# Tuning a minibinder against phosphopantetheine adenylyltransferase

The target is phosphopantetheine adenylyltransferase from Ichthyocystis, an enzyme of coenzyme A biosynthesis. Its binding site is a β-strand flanked by helices and loops, where a 71-residue minibinder lays its own first strand alongside.

Target sequence: MDINPNGSGTTPRNRAVYPGTFDPFTCGHEDMVKRGLQLFAHITIAVATQSTAKKNLFTIHERVDMVRKVAGKYPNVDVVEFDGLLVDFMKQSGFNVALRGLRITSDFEYESQMTHINKLLHGSHETLFLIPSEGNQFTSSTAVREISAMGGDIAQFVDPYVADKLKQKMNIRKGK

Starting binder: EDEDEDEDEDEDAFGPLHVLVRFATGTALLFSPRSGEPVEIPLPELIAMIRGARNSASFRRRFRRAVRRRR

Predicted complex (target, then binder):
Amino acid sequence: MDINPNGSGTTPRNRAVYPGTFDPFTCGHEDMVKRGLQLFAHITIAVATQSTAKKNLFTIHERVDMVRKVAGKYPNVDVVEFDGLLVDFMKQSGFNVALRGLRITSDFEYESQMTHINKLLHGSHETLFLIPSEGNQFTSSTAVREISAMGGDIAQFVDPYVADKLKQKMNIRKGK
Amino acid sequence: EDEDEDEDEDEDAFGPLHVLVRFATGTALLFSPRSGEPVEIPLPELIAMIRGARNSASFRRRFRRAVRRRR
């Protein structure tokens, strides 16, 4: 495969960063890591600390904990947190490739994806987009949060550890 | 309009779709681990392919067509 033209051992191109909020980490995110490990010797999962205009369900410490618990089964994966812009983190840490999922689902989500893709296409680093299998989309954190809030069964969408954390968080919010 | 008349093959035969965007050269490599050699296209062509697709299935057919035609 010509995807890693300098795939011998020790170069920065043997590793990629997988950035995200991971609120929470899902089986879809885990699939991205597994597919990435087929192409790179090392994957760093970089959990964004900055909040958006909306509240995260989990704190940064909770999100990192869940990512580490689930991803710890993979020996060539580490987990870090980062502040600020991804491009600055990548420069400081020596990453040249960012790993991303690309979902093409609906016209509304498609236009949102296009805005995101356009911003990435103006970057100075390489971006590897993994496209979900036909008929299967990467499970989103948003979908998992919504199903969990309604009391639905999330066991097929997240690691059991993450499922427990979701149930605990939702019980606190619902009261008793 | 002209549909993707030759694009009815099994996704499993082609495999998962990957796109590597290379800003330094203004190109993208389109490939799958199960298919033949990667196909290099200009970034504007990739953008047009994404914009021209109505949904995921349409995009995947265009992707596979582009890889096969460039061989």

None of these binders has been made or tested, so all structures and outcomes are computed predictions. Each trial modifies the best design so far, called the incumbent.

## Trial 1: E11M

Is the E11M version predicted to bind better than the starting design? No, they are on par.

E11, in a binder loop, rests against target S133, whereas methionine only grazes target E134. The binder shifts, and its R60 and F63 lose contacts with the target, at no clear net cost. The starting design stays.

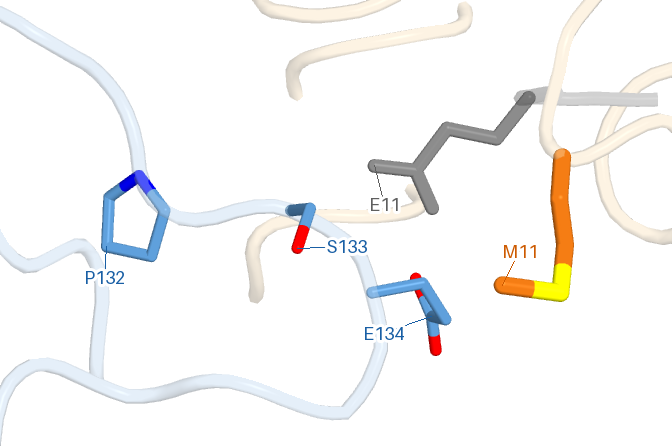
E11M near target P132, S133 and E134, with the old side chain gray, the new one orange and target residues blue. Throughout, dashed lines are the polar contacts of just the one model drawn; the text counts only contacts that most of the models share.

## Trial 2: R51N+A53F

Is the interaction likely to be reinforced by R51N+A53F? No, it is likely to be severely undermined.

R51, in the binder's first helix, lies against target M114 and makes a backbone hydrogen bond to target Y110. Binder loop residue A53 has no stable contact. The variant cannot be placed reliably and is dropped; either change could be responsible.

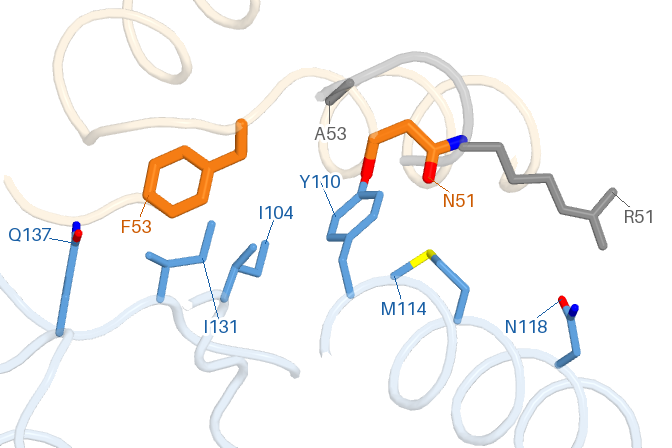
R51N+A53F with target residues including Y110 and M114.

## Trial 3: R54Y+F59L

Where does R54Y+F59L land relative to the incumbent? Below it in predicted binding.

Binder loop residue R54 makes no lasting contact, but F59 in the second helix nestles against target I104 and I131. Leucine may fill that hydrophobic patch less well, though the variant's pose is uncertain and R54Y may contribute. Neither change is kept.

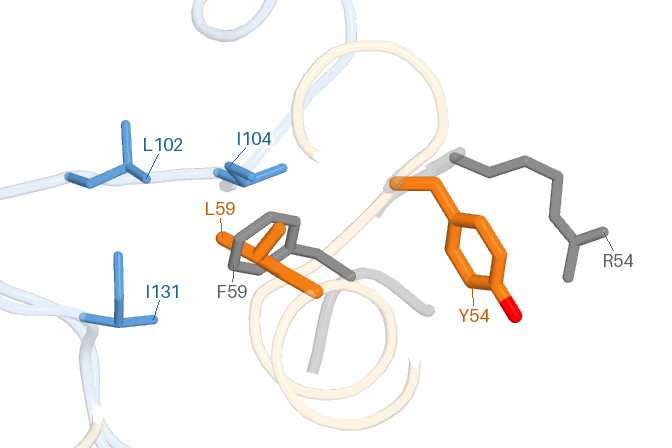
R54Y+F59L with target L102, I104 and I131.

## Trial 4: P33L+R51L

Is P33L+R51L predicted to be the better binder? Yes, and it becomes the incumbent.

In a binder loop, L33 reaches target Q38 and L39, where proline had no steady contact. Binder L51 gives up the hydrogen bond to target Y110 but still meets M114, and its helix neighbors I47 and I50 gain target I117. Broader nonpolar packing plausibly explains the gain, although neither change can be credited alone.

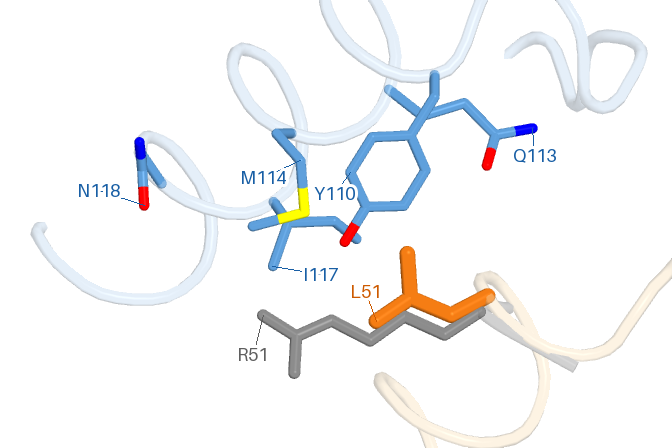
R51L with target residues including Y110, M114 and I117.

## Trial 5: V19T

How does V19T rate as a change to binding? Very harmful, most likely.

V19, in the binder's first strand, pairs backbone to backbone with target F129. Threonine is similar in size but replaces a methyl with a hydroxyl, which may be costly to bury in these hydrophobic surroundings. No dependable pose emerges, and valine stays.

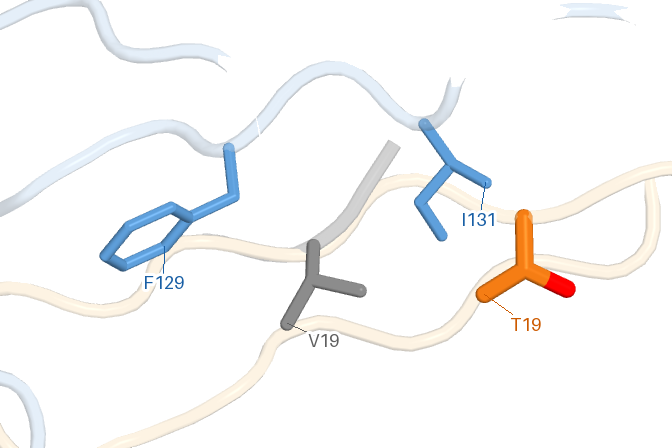
V19T laid onto the earlier design's pose, beside target F129 and I131.

## Trial 6: L20M+R22E

Is the L20M+R22E version expected to bind better than the incumbent? No, far more poorly.

On the binder's first strand, L20 touches target L128, and R22 forms salt bridges with target D2 and E126. Glutamate would face like charges, a plausible reason why the variant has no convincing placement, though L20M may share the blame. Both are discarded.

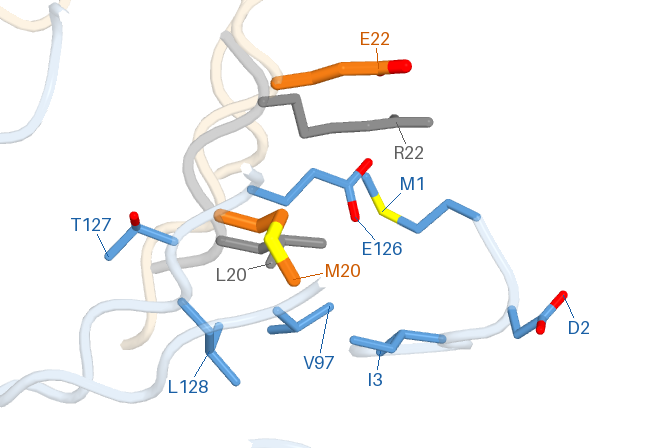
L20M+R22E with target residues including D2, E126 and L128.

## Trial 7: V19A+F31T

Is V19A+F31T likely to reinforce the interaction? No, it likely undermines it greatly.

Binder V19 pairs with target F129, while F31 on the binder's second strand leans on target L128. Both replacements remove hydrophobic bulk, which may loosen the interface or the binder's own sheet. The pose is unresolved, and the incumbent stands.

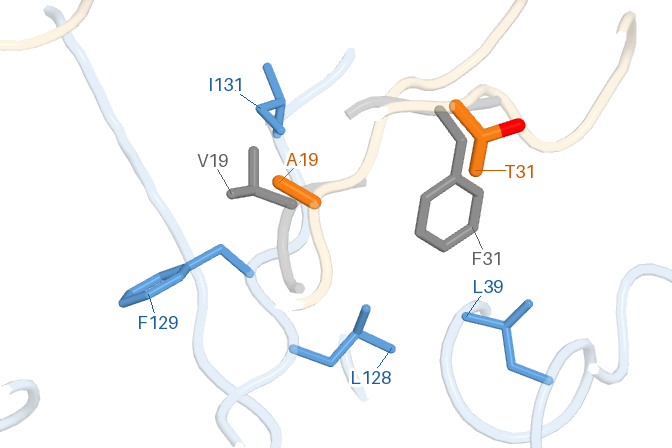
V19A+F31T with target L39, L128, F129 and I131.

## Trial 8: F23E+F59L

Where is F23E+F59L predicted to land relative to the incumbent? Far below it.

Binder loop residue F23 contacts target L120, L121, G123 and H125, and binder F59 covers target I104 and I131. The variant loses both rings, cannot be positioned with confidence and is set aside. A charge beside the leucines may be unfavorable, but its effect cannot be separated from that of F59L.

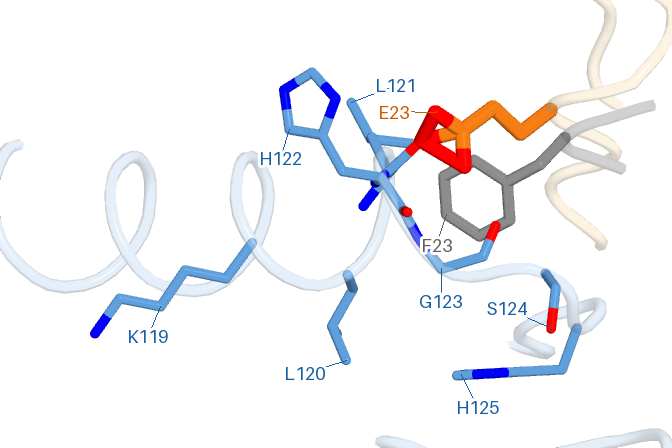
F23E with target residues K119 through H125.

## Trial 9: L20V+L29S

Is L20V+L29S predicted to be the better binder? No, it is predicted to be much worse.

Binder L20 sits against target L128, while L29 on the second strand only brushes target M1. Smaller side chains might weaken packing at the interface or within the binder, but there is no trustworthy pose to tell which. Both leucines stay.

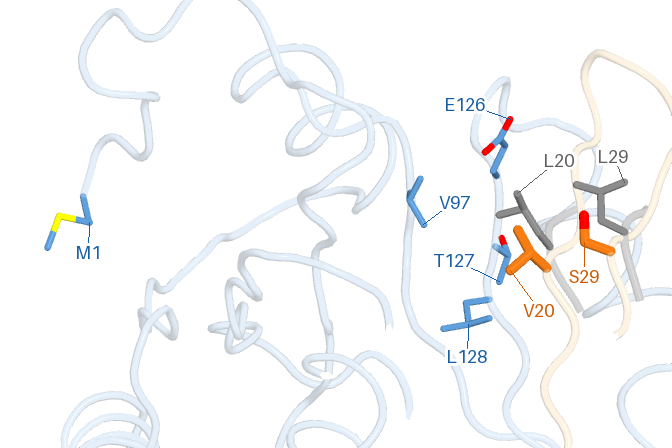
L20V+L29S with target residues including M1 and L128.

## Trial 10: V21L+P38M

How does V21L+P38M rate for binding? Most likely very harmful.

Binder V21 pairs with the backbone of target T127 and presses against F129; P38, on the binder's third strand, touches target M1. Leucine is larger and less strand-favoring than valine, so it may fit poorly, but the pose is doubtful and neither change is isolated. The pair is dropped.

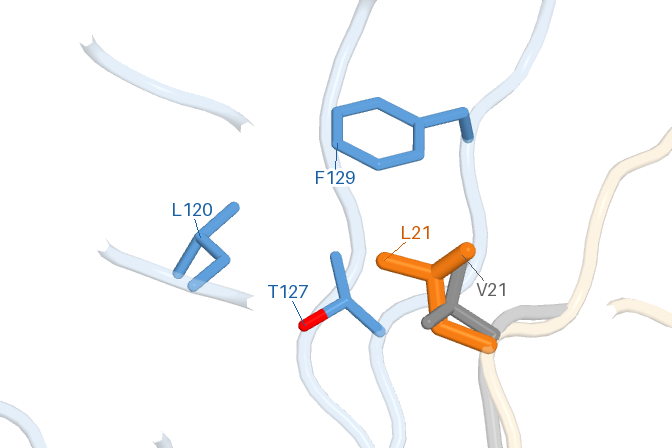
V21L with target L120, T127 and F129.

## Trial 11: F23L

Is the F23L version predicted to bind better than the incumbent? No, they are about level.

In the binder loop, leucine keeps contact with target L121 and G123 but loses L120 and H125. A smaller hydrophobic side chain appears sufficient, though it offers no advantage, so the incumbent remains.

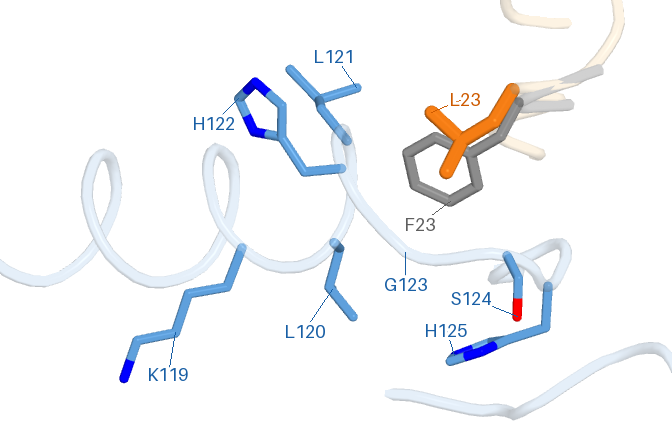
F23L with target residues including L120, L121, G123 and H125.

## Trial 12: R22D

Is the interaction likely to be reinforced by R22D? No, it is likely to be badly undermined.

Aspartate cannot replace the salt bridges from binder R22 to target D2 and E126, and probably repels both. The variant has no reliable pose. This lone change supports the charge explanation for trial 6, and arginine stays.

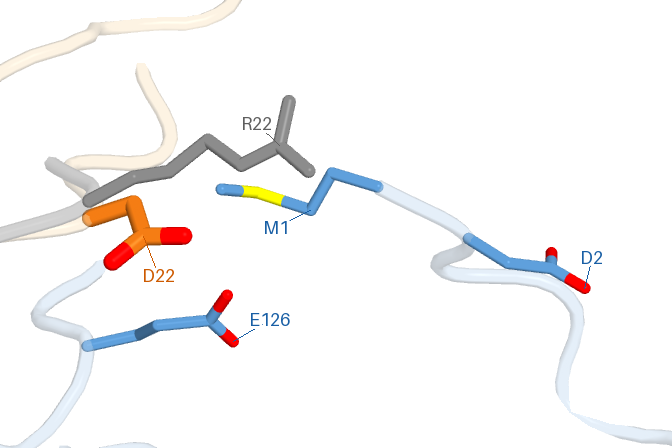
R22D with target M1, D2 and E126.

## Trial 13: D8E

Where does D8E land relative to the incumbent? On par in predicted binding.

D8, in the binder's acidic opening stretch, lies near the like-charged target E134. Glutamate keeps that charge and only skims E134, so little seems to alter. The change is not kept.

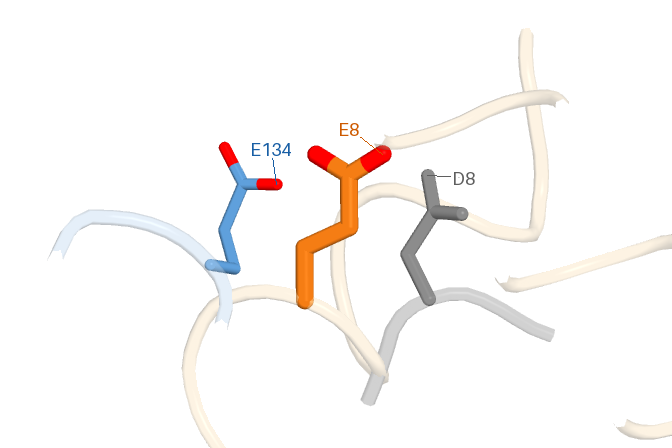
D8E beside target E134.

## Trial 14: F23Y

Is F23Y predicted to be the better binder? Yes, and it takes over as the incumbent.

The ring in the binder loop keeps target H125 but trades L120, L121 and G123 for H122, E126 and T127, also hydrogen bonding to T127. Tyrosine may suit this partly polar edge because it combines a packing surface with an uncharged hydroxyl.

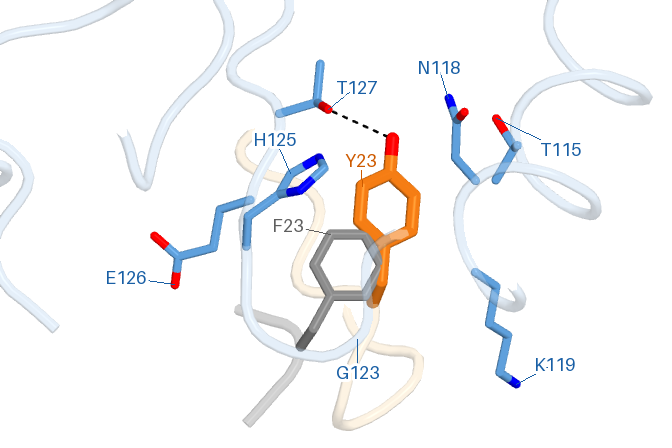
F23Y with target residues including H125, E126 and T127.

## Trial 15: H18M

How does H18M rate as a change to binding? Harmful, most likely.

On the binder's first strand, methionine touches target L39 and L130 just as histidine does, so the local contacts do not explain the decline. Farther away, binder Y23 gains target L120 and loses its hydrogen bond to T127. The incumbent stands.

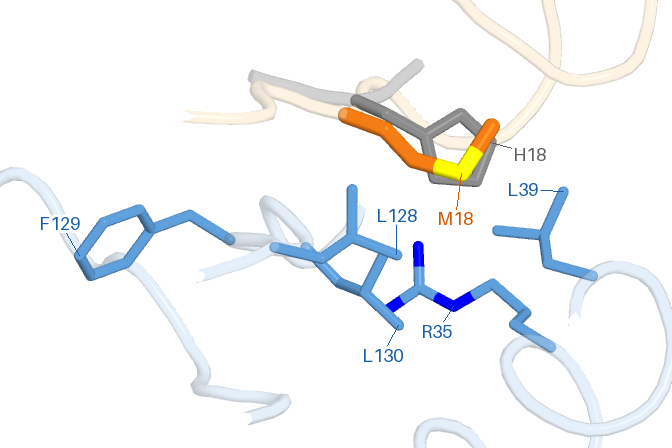
H18M with target residues including R35, L39 and L130.

## Trial 16: H18N+L46F

Is the H18N+L46F version expected to bind better than the incumbent? Yes, and both changes carry forward.

Binder N18 keeps target L130, leaves L39 and hydrogen bonds to R35. In the binder's first helix, F46 reaches target L102, where leucine had no lasting contact. Either addition could account for the gain. It comes despite binder V19 losing target I131 and binder Y23 losing its bond to target T127, which suggests that bond is dispensable.

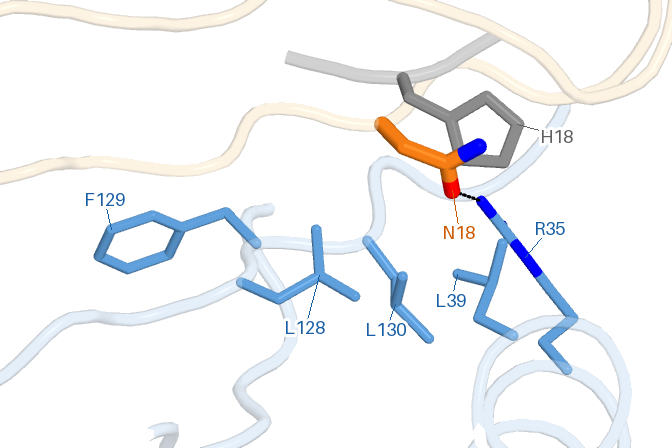
H18N with target residues including R35, L39 and L130.

## Trial 17: F31V

Is F31V likely to reinforce the interaction? No, it likely undermines it.

From the binder's second strand, F31 now spans target M1, I3, L39 and L128. Valine holds none of them steadily and is probably too short to reach this hydrophobic cluster. Binder R60 also stops resting on target S133. Phenylalanine stays.

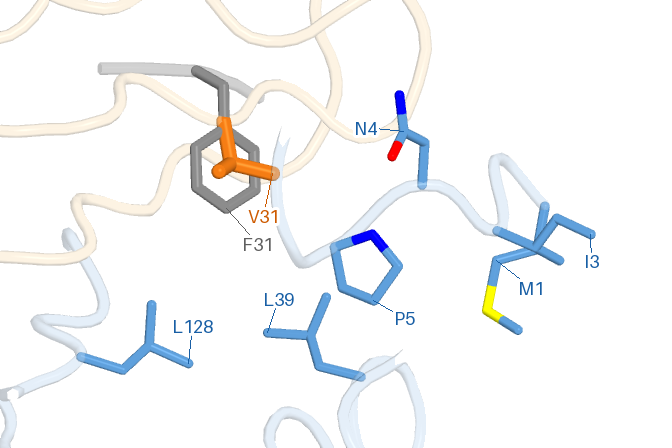
F31V with target residues including M1, I3, L39 and L128.

## Trial 18: P38S

Where is P38S predicted to land relative to the incumbent? Above it, so the change is kept.

On the binder's third strand, neither the incumbent's proline nor the new serine has a stable target contact. Elsewhere, binder L20 gains target I3 and binder F46 gains target L120. The effect seems indirect: removing proline's backbone constraint may let the sheet settle differently.

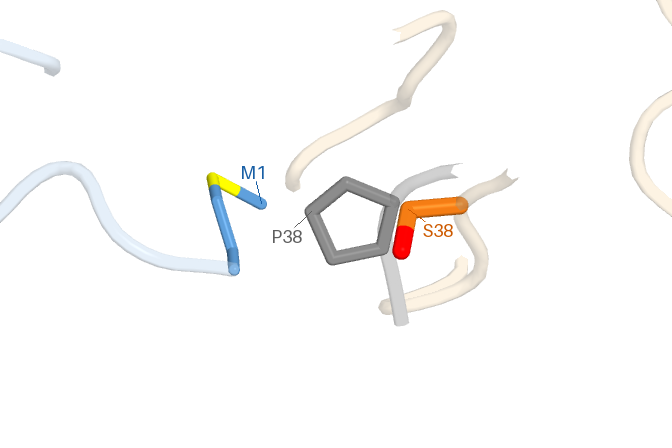
P38S with target M1.

## What this target wants from a binder

The best design is that of trial 18. It carries H18N+F23Y+P33L+P38S+L46F+R51L and is predicted to bind far better than the start, with a confidently modelled interface.

Final binder: EDEDEDEDEDEDAFGPLNVLVRYATGTALLFSLRSGESVEIPLPEFIAMILGARNSASFRRRFRRAVRRRR

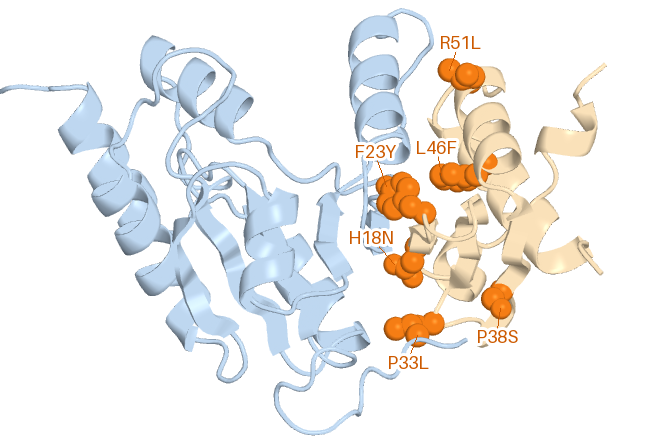
The final complex, with the target pale blue, the binder pale orange and side chains that differ from the start as orange spheres.

The predictions favor a paired strand at the center, with binder L17, V19 and V21 bonded to the backbones of target I131, F129 and T127. Along it, they favor valine at 19 and arginine at 22, facing target D2 and E126. Tyrosine does best of the residues tried at 23, and in the final model it hydrogen bonds to the backbone of target K119 and L120. Binder N18 supplies a polar partner for target R35.

Around the strand, the predictions favor generous hydrophobic side chains: binder F31 over target M1, I3, L39 and L128, and binder F59 against target I104 and I131. Binder L33, F46 and L51 extend this cover to target L39, L102 and I117, respectively, although they, like N18, arrived in paired changes. Serine is favored over proline at binder position 38 without any steady contact.

The predictions argue against an acid at binder position 22, threonine at 19, methionine at 18 and a small side chain at 31. The changes tried in the binder's acidic opening stretch make little predicted difference.